Mutating a minibinder against a phage terminase small subunit-related protein

The target is a phage terminase small subunit-related protein from Bacillaceae, or possibly one domain of it.

Target sequence: MDDTKELDIEDYKQLKTTDIAKNLDIAESTVRKYAQVLEKQGYQFRKDPTLGRIYTSFDELAVNELIKRCQNRIRYGG

Starting binder: SPSAGVVEYAKEVLSEDDLDEEKVDKVLEAILESSGGEGNEELKDLVRKIKELMKEDGPKYAREVIQAIATILELAD

Folding the sequences together gives this model.
């Protein structure tokens, strides 16, 4: 699928779920789960009716911080 | 903690209707002030990363920037 249309919003900050998954080396489903966690805390993502969540590089930083905290809080084997 | 005050400030700024680059700069300055001594290199790195990203993009994402900052700092606490 080459459905990589750039939104016409200063395209330098428009990342899709697949881009975030690639950049952070996690599954797309994991990106969606972390995004939902942030939304439940009040974080607002831009949404496209077709593409779903549209991220900025700033959103990526926030998701990455959440990953770090989840890894630190989940002790492997515990 | 120093970052707790910055998180409160960033959330207060987020409640405003019109956000611009000046507001981002004030939040970034607050981060640097809270990191005033040595030992807060993570906060200084965050400020550097934000400034780099904004230098290329202009101020159109001020709300998203401040939202991300508040979230990152709160998660780091």
């Amino acid at each position: 699928m080459d459905d990589t249309k750039e939104l016409d919003i200063e395209d330098y900050k428009q990342l899709k779920t697949t881009d975030i998954a690639k950049n952070l080396d996690i599954a797309e489903s994991t990106v969606r789960k972390y995004a939902q966690v942030l939304e439940k805390q009040g974080y607002q993502f831009r949404k496209d009716p077709t593409l779903g969540r549209i991220y900025t590089s700033f959103d990526e930083l926030a998701v990455n911080e959440l990953i770090k905290r989840c890894q630190n809080r989940i002790r492997y084997g515990g | 903690s120093p970052s707790a005050g910055v998180v409160e400030y960033a959330k207060e700024v987020l409640s405003e209707d019109d956000l611009d680059e000046e507001k981002v700069d004030k939040v970034l300055e607050a981060i640097l002030e809270s990191s005033g001594g040595e030992g807060n290199e993570e906060l200084k790195d965050l400020v550097r990363k934000i400034k780099e990203l904004m230098k290329e993009d202009g101020p159109k994402y001020a709300r998203e920037v401040i939202q991300a900052i508040a979230t990152i700092l709160e998660l780091a606490d």

Every structure described here, and every gain, loss or unchanged result, is a computational estimate rather than a measurement.

1. Problem: The backbone of binder residue A76, at the end of helix 3, hydrogen-bonds to target R69. What does A76->Q do? Solution: The mutation is predicted to be advantageous, and this variant becomes the incumbent. Glutamine hydrogen-bonds to target E65 and rests against both E65 and R69, so its longer, polar side chain probably reaches partners that alanine's cannot.

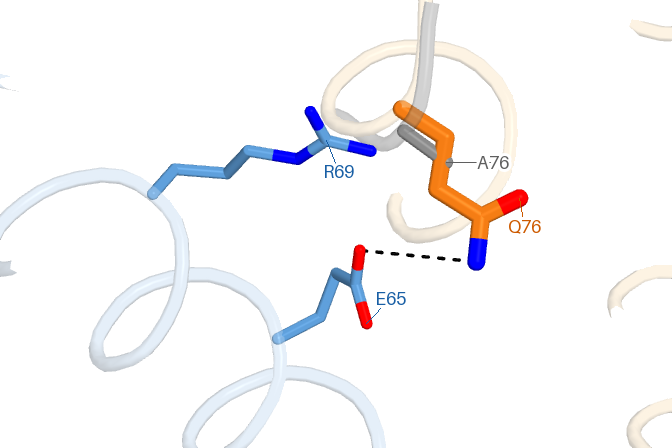
A76->Q beside target E65 and R69, with the old side chain gray, the new one orange and target residues blue. Dashes in these pictures mark polar contacts in a single prediction; the text counts only contacts that most of the models share.

2. Problem: Next door, binder L75 lies against target E65 and L66, its backbone hydrogen-bonded to R69. How does L75->D fare? Solution: It is expected to be a much weaker binder. No reliable binding arrangement emerges, but a short acid plausibly suits neither the hydrophobic L66 nor the acidic E65.

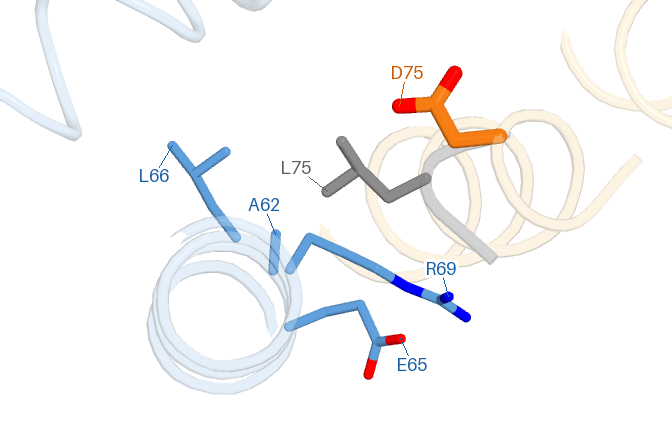
L75->D overlaid on the incumbent's pose, with target A62, E65, L66 and R69.

3. Problem: Binder E64, also in helix 3, forms a salt bridge with target R46 and touches T56. What follows from E64->F? Solution: The variant underperforms badly in silico and cannot be placed on the target with confidence. Losing the charge that pairs with R46 is a likely cause.

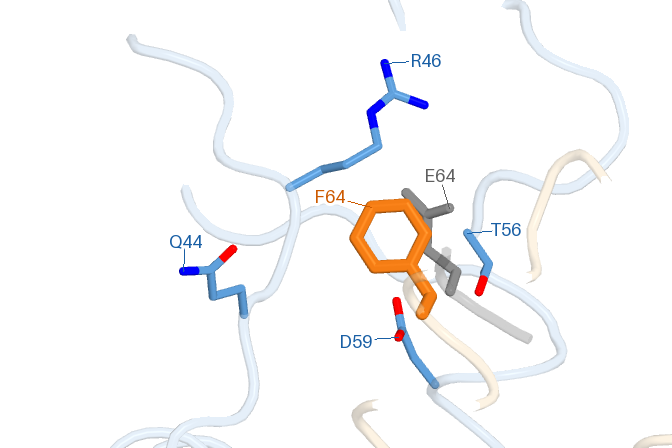
E64->F with target Q44, R46, T56 and D59.

4. Problem: What if E64->K gives that partner of target R46 a positive charge? Solution: This is predicted to be severely damaging. Lysine finds a salt bridge to target D59 and a hydrogen bond to the Q44 backbone, but binder Q67 loses its own bond to that backbone, and binder I50 and L75 lose some packing. The new links apparently cannot replace an acid facing R46.

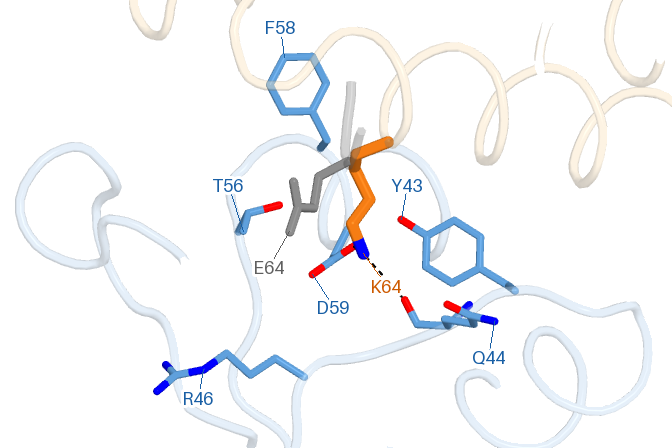
E64->K among target residues including Q44, R46 and D59.

5. Problem: Binder M54, earlier in the helix, leans on target F58. What is the effect of M54->V? Solution: It is expected to hurt greatly. Valine makes no lasting target contact and the binder shifts, its L53 leaving target S57 and L61 for Y12. The short, branched side chain probably lacks the reach to meet F58.

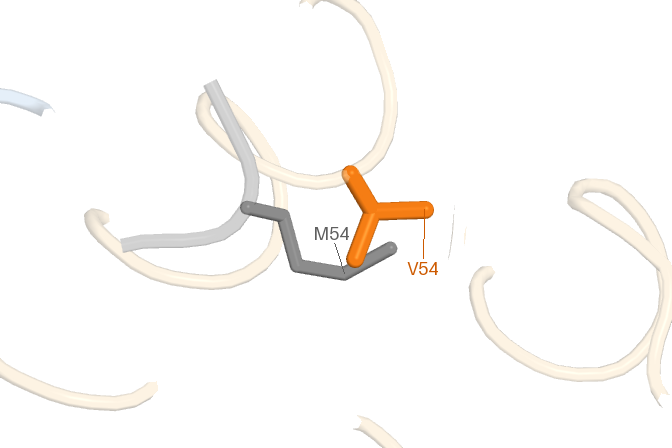
M54->V with the old binder overlaid on the new pose and no target residue near enough to draw.

6. Problem: L75->V puts a smaller hydrophobic residue where the binder meets target E65 and L66. How does it compare? Solution: It is inferior by the score. Valine keeps leucine's contacts and also touches target R69, while binder Y61 loses a hydrogen bond to the target K13 backbone. These contacts do not clearly explain the drop.

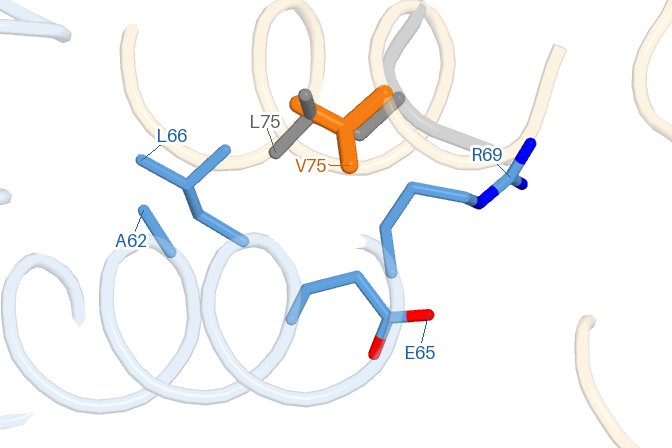
L75->V with target A62, E65, L66 and R69.

7. Problem: Binder T71 sits against target Y43. What comes of T71->L? Solution: The variant is expected to be a weaker binder. Leucine retains Y43 and adds target L38, so the contacts leave the result unexplained; touching more of the target is no guarantee of improvement.

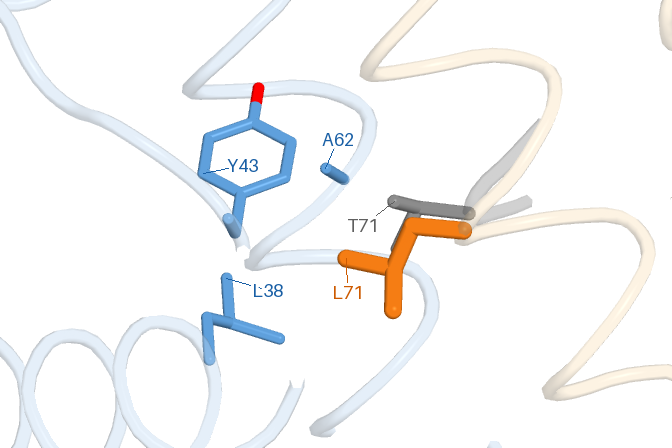
T71->L with target L38, Y43 and A62.

8. Problem: Binder D57 only grazes target K13 and F58. Does lengthening it with D57->E matter? Solution: The mutation is predicted to be tolerated, with no real change, and the incumbent stays. Glutamate lies along K13 and hydrogen-bonds to target S57, gains perhaps offset by the cost of ordering a more flexible side chain.

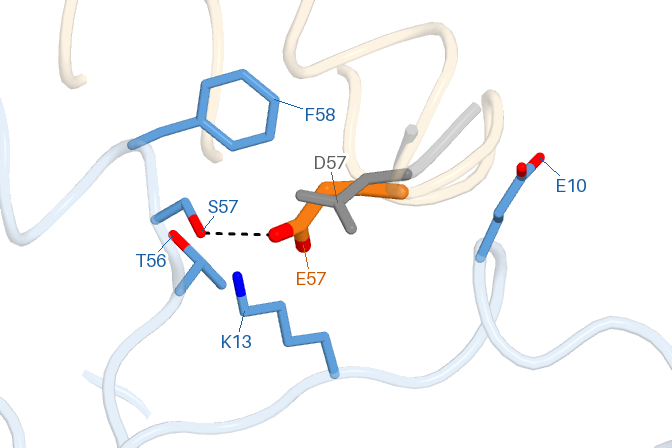
D57->E among target residues including K13, S57 and F58.

9. Problem: Binder Q67 rests on target Y43 and hydrogen-bonds to the Q44 backbone. What happens with Q67->H? Solution: The variant is far inferior by the score, and its placement is uncertain. Histidine can form hydrogen bonds, but its ring may not reproduce the reach and direction of glutamine's amide.

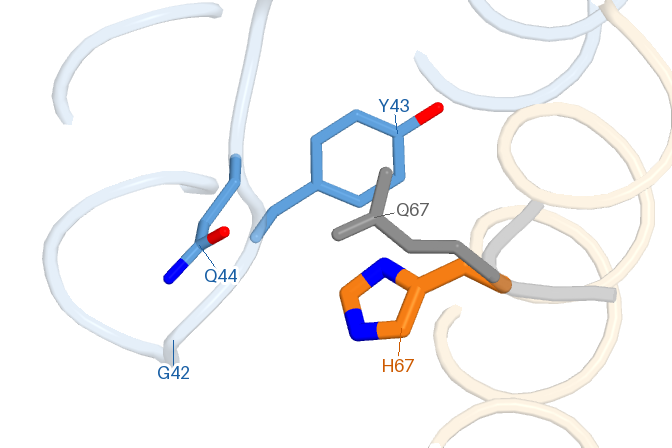
Q67->H overlaid on the incumbent's pose, with target G42, Y43 and Q44.

10. Problem: Binder V65 is one of several side chains around target F58. What does trimming it with V65->A do? Solution: The variant outperforms the incumbent in silico and replaces it, carrying both Q76 and A65 forward. Alanine still touches F58, and binder E64 now does too, although binder Y61 loses its bond to the target K13 backbone. The smaller residue may let the ring settle closer against the helix.

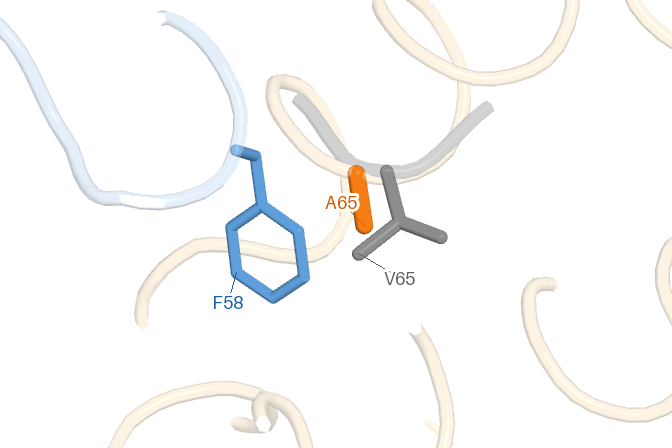
V65->A with target F58.

11. Problem: In the new incumbent, binder L75 still contacts target E65 and L66. How does L75->Y perform? Solution: It is expected to hurt. Tyrosine keeps both partners and adds packing and a backbone hydrogen bond with target R69, but binder Q76 loses its hold on E65. The bulky ring may disturb its neighbour.

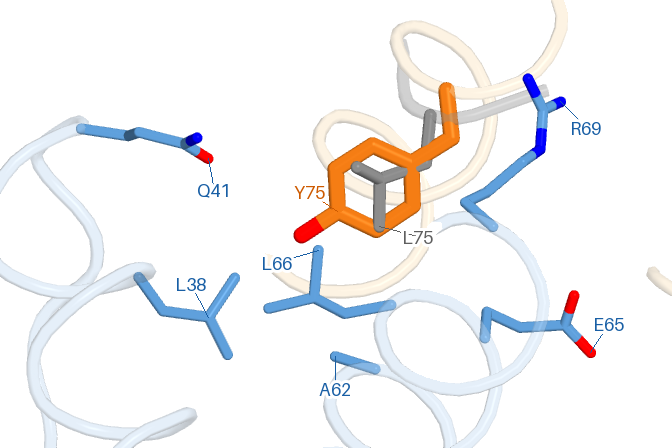
L75->Y among target residues including E65, L66 and R69.

12. Problem: Binder Y61 spreads across target K13, R46, T56 and F58. What results from Y61->E? Solution: The mutation is predicted to be highly damaging, and no dependable model of the complex results. Despite the basic residues nearby, a carboxylate may be poorly accommodated beside F58, or repelled by target E10.

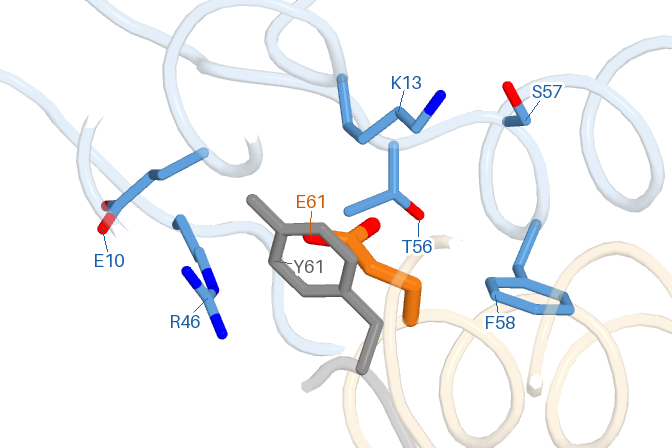
Y61->E overlaid on the incumbent's pose, with target residues including E10, K13, R46 and F58.

13. Problem: Q67->F places an aromatic ring where the binder meets target Y43 and the Q44 backbone. What is the outcome? Solution: Much weaker binding is expected, with no trustworthy pose to inspect. Phenylalanine could in principle stack with Y43, but its side chain cannot hydrogen-bond, which probably matters more.

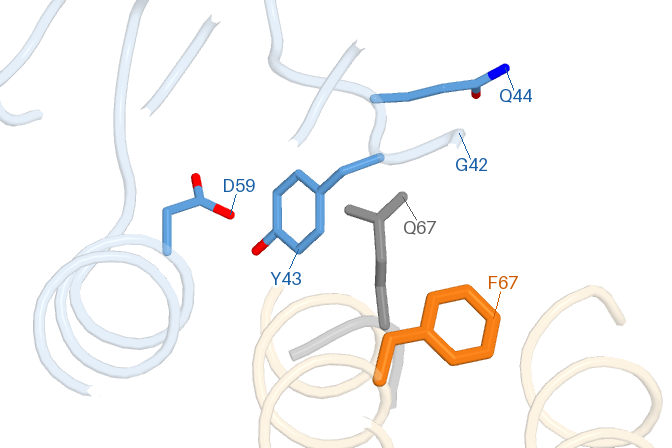
Q67->F overlaid on the incumbent's pose, with target G42, Y43, Q44 and D59.

14. Problem: Binder K60 makes only glancing contact with target E10 and R46. What does K60->P do in helix 3? Solution: The variant is level by the score and is not adopted. Proline touches target Y12, binder Y61 gains target I9 and Y12, and binder D57 hydrogen-bonds to target S57. These additions may balance proline's usual cost in a helix.

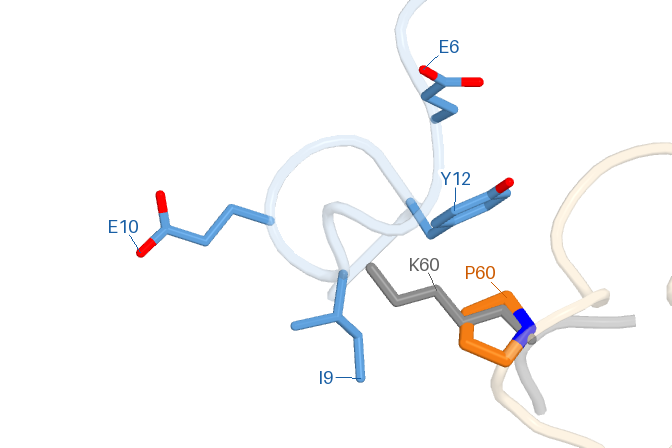
K60->P with target E6, I9, E10 and Y12.

15. Problem: Y61->S removes the binder ring that covers target K13, R46, T56 and F58. How does the design respond? Solution: The mutation is predicted to be tolerated, and the incumbent stands. Serine keeps only the F58 contact. The ring therefore seems dispensable, suggesting that glutamate's trouble here comes from its charge.

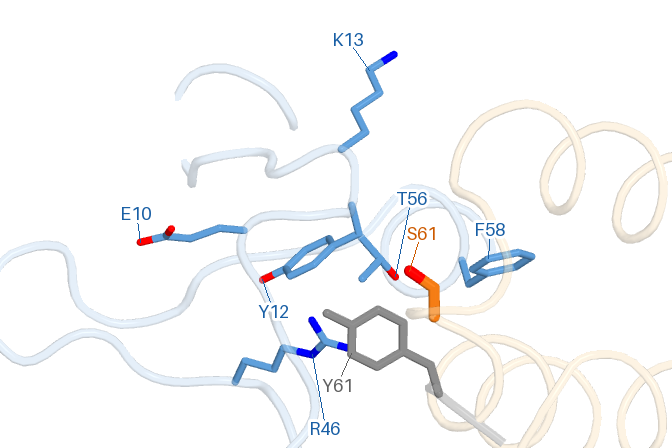
Y61->S among target residues including K13, R46, T56 and F58.

16. Problem: Binder A68 also borders target F58. Where does A68->R lead? Solution: It underperforms by a wide margin in silico. Arginine touches target Y43 and F58, hydrogen-bonds to Y43 and the Q44 backbone, and pairs with D59. Yet the binder moves, its K49 leaving target L61 and its L53 leaving target S57. The original arrangement probably has no room for so long a side chain.

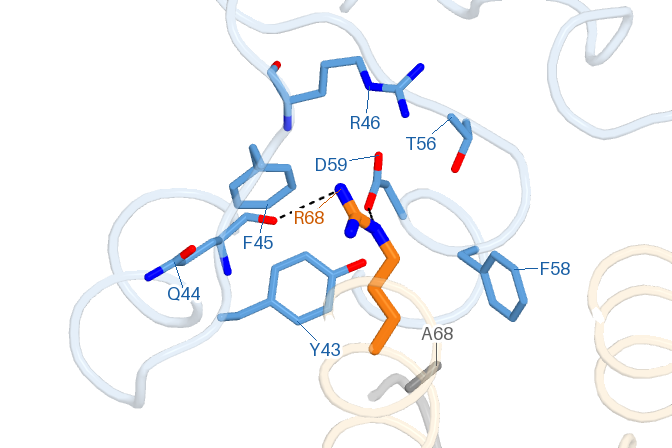
A68->R among target residues including Y43, Q44, F58 and D59.

17. Problem: Binder E56 brushes target Y12 and K13. What does removing its charge with E56->Q change? Solution: It is expected neither to help nor to hurt, and is not kept. Glutamine has only a faint contact with K13, so this peripheral charge seems to contribute little.

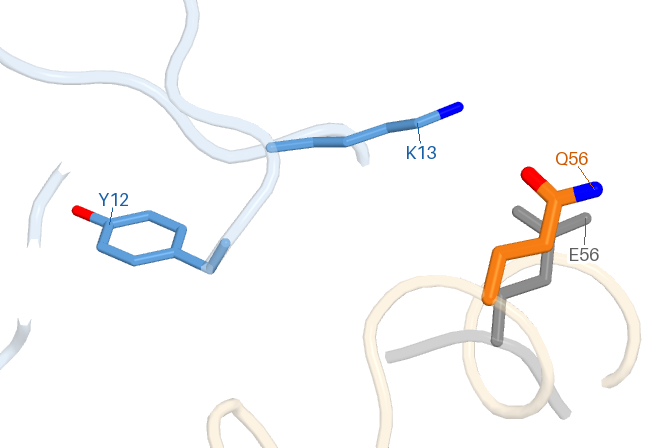
E56->Q with target Y12 and K13.

18. Problem: L75->K brings a positive charge to the binder position facing target E65 and L66. How does it do? Solution: The variant is far inferior by the score. Lysine touches L66 but forms no salt bridge with E65, and binder Q76 loses its hydrogen bond and packing there. As with aspartate, a charge appears to be a poor substitute for leucine's hydrophobic fit.

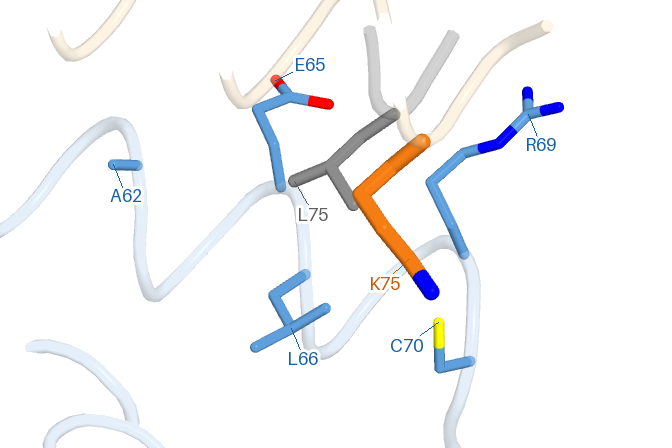
L75->K among target residues including E65, L66 and R69.

19. Problem: Q67->I swaps the binder amide beside target Y43 and Q44 for a branched hydrocarbon. What happens? Solution: The mutation is predicted to be very damaging, and the binder's position is left unresolved. Together with histidine and phenylalanine, isoleucine points to a need for glutamine's particular hydrogen bond to the Q44 backbone.

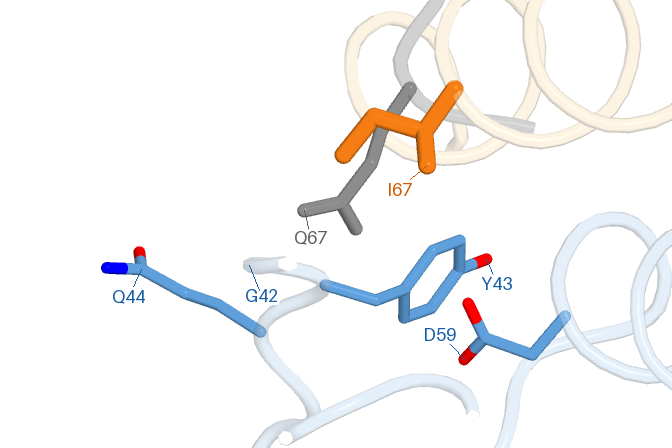
Q67->I overlaid on the incumbent's pose, with target G42, Y43, Q44 and D59.

The best design overall is V65->A/A76->Q, which is expected to be a much stronger binder than the start and has a confidently modelled interface.

Final sequence: SPSAGVVEYAKEVLSEDDLDEEKVDKVLEAILESSGGEGNEELKDLVRKIKELMKEDGPKYAREAIQAIATILELQD

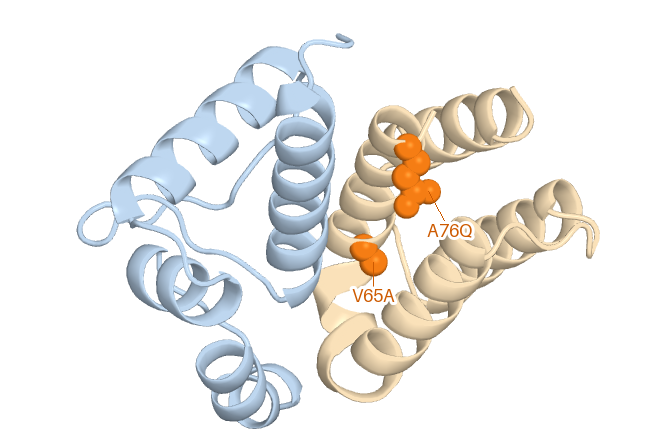
The whole final complex, with the target pale blue, the binder pale orange and the side chains of V65->A/A76->Q as orange spheres.

What does this target want from a binder? The predictions favor a helix that surrounds target F58 with hydrophobic side chains of the appropriate size: binder I50, L53 and a long M54, with small alanines at 65 and 68. Further along, binder I72 covers target L61, A62 and E65, leucine is the best residue tried at 75 against target L66, and threonine is preferred to leucine at 71 beside target Y43.

The favored polar anchors are glutamate at binder position 64 for target R46, glutamine at 67 for the target Q44 backbone, and glutamine at 76 for target E65. Binder positions 56, 57 and 60 accept the changes tried, and 61 accepts serine. The predictions argue against either charge at 75, glutamate at 61, valine at 54, arginine at 68, and giving up E64 or Q67, even when a replacement offers new contacts of its own.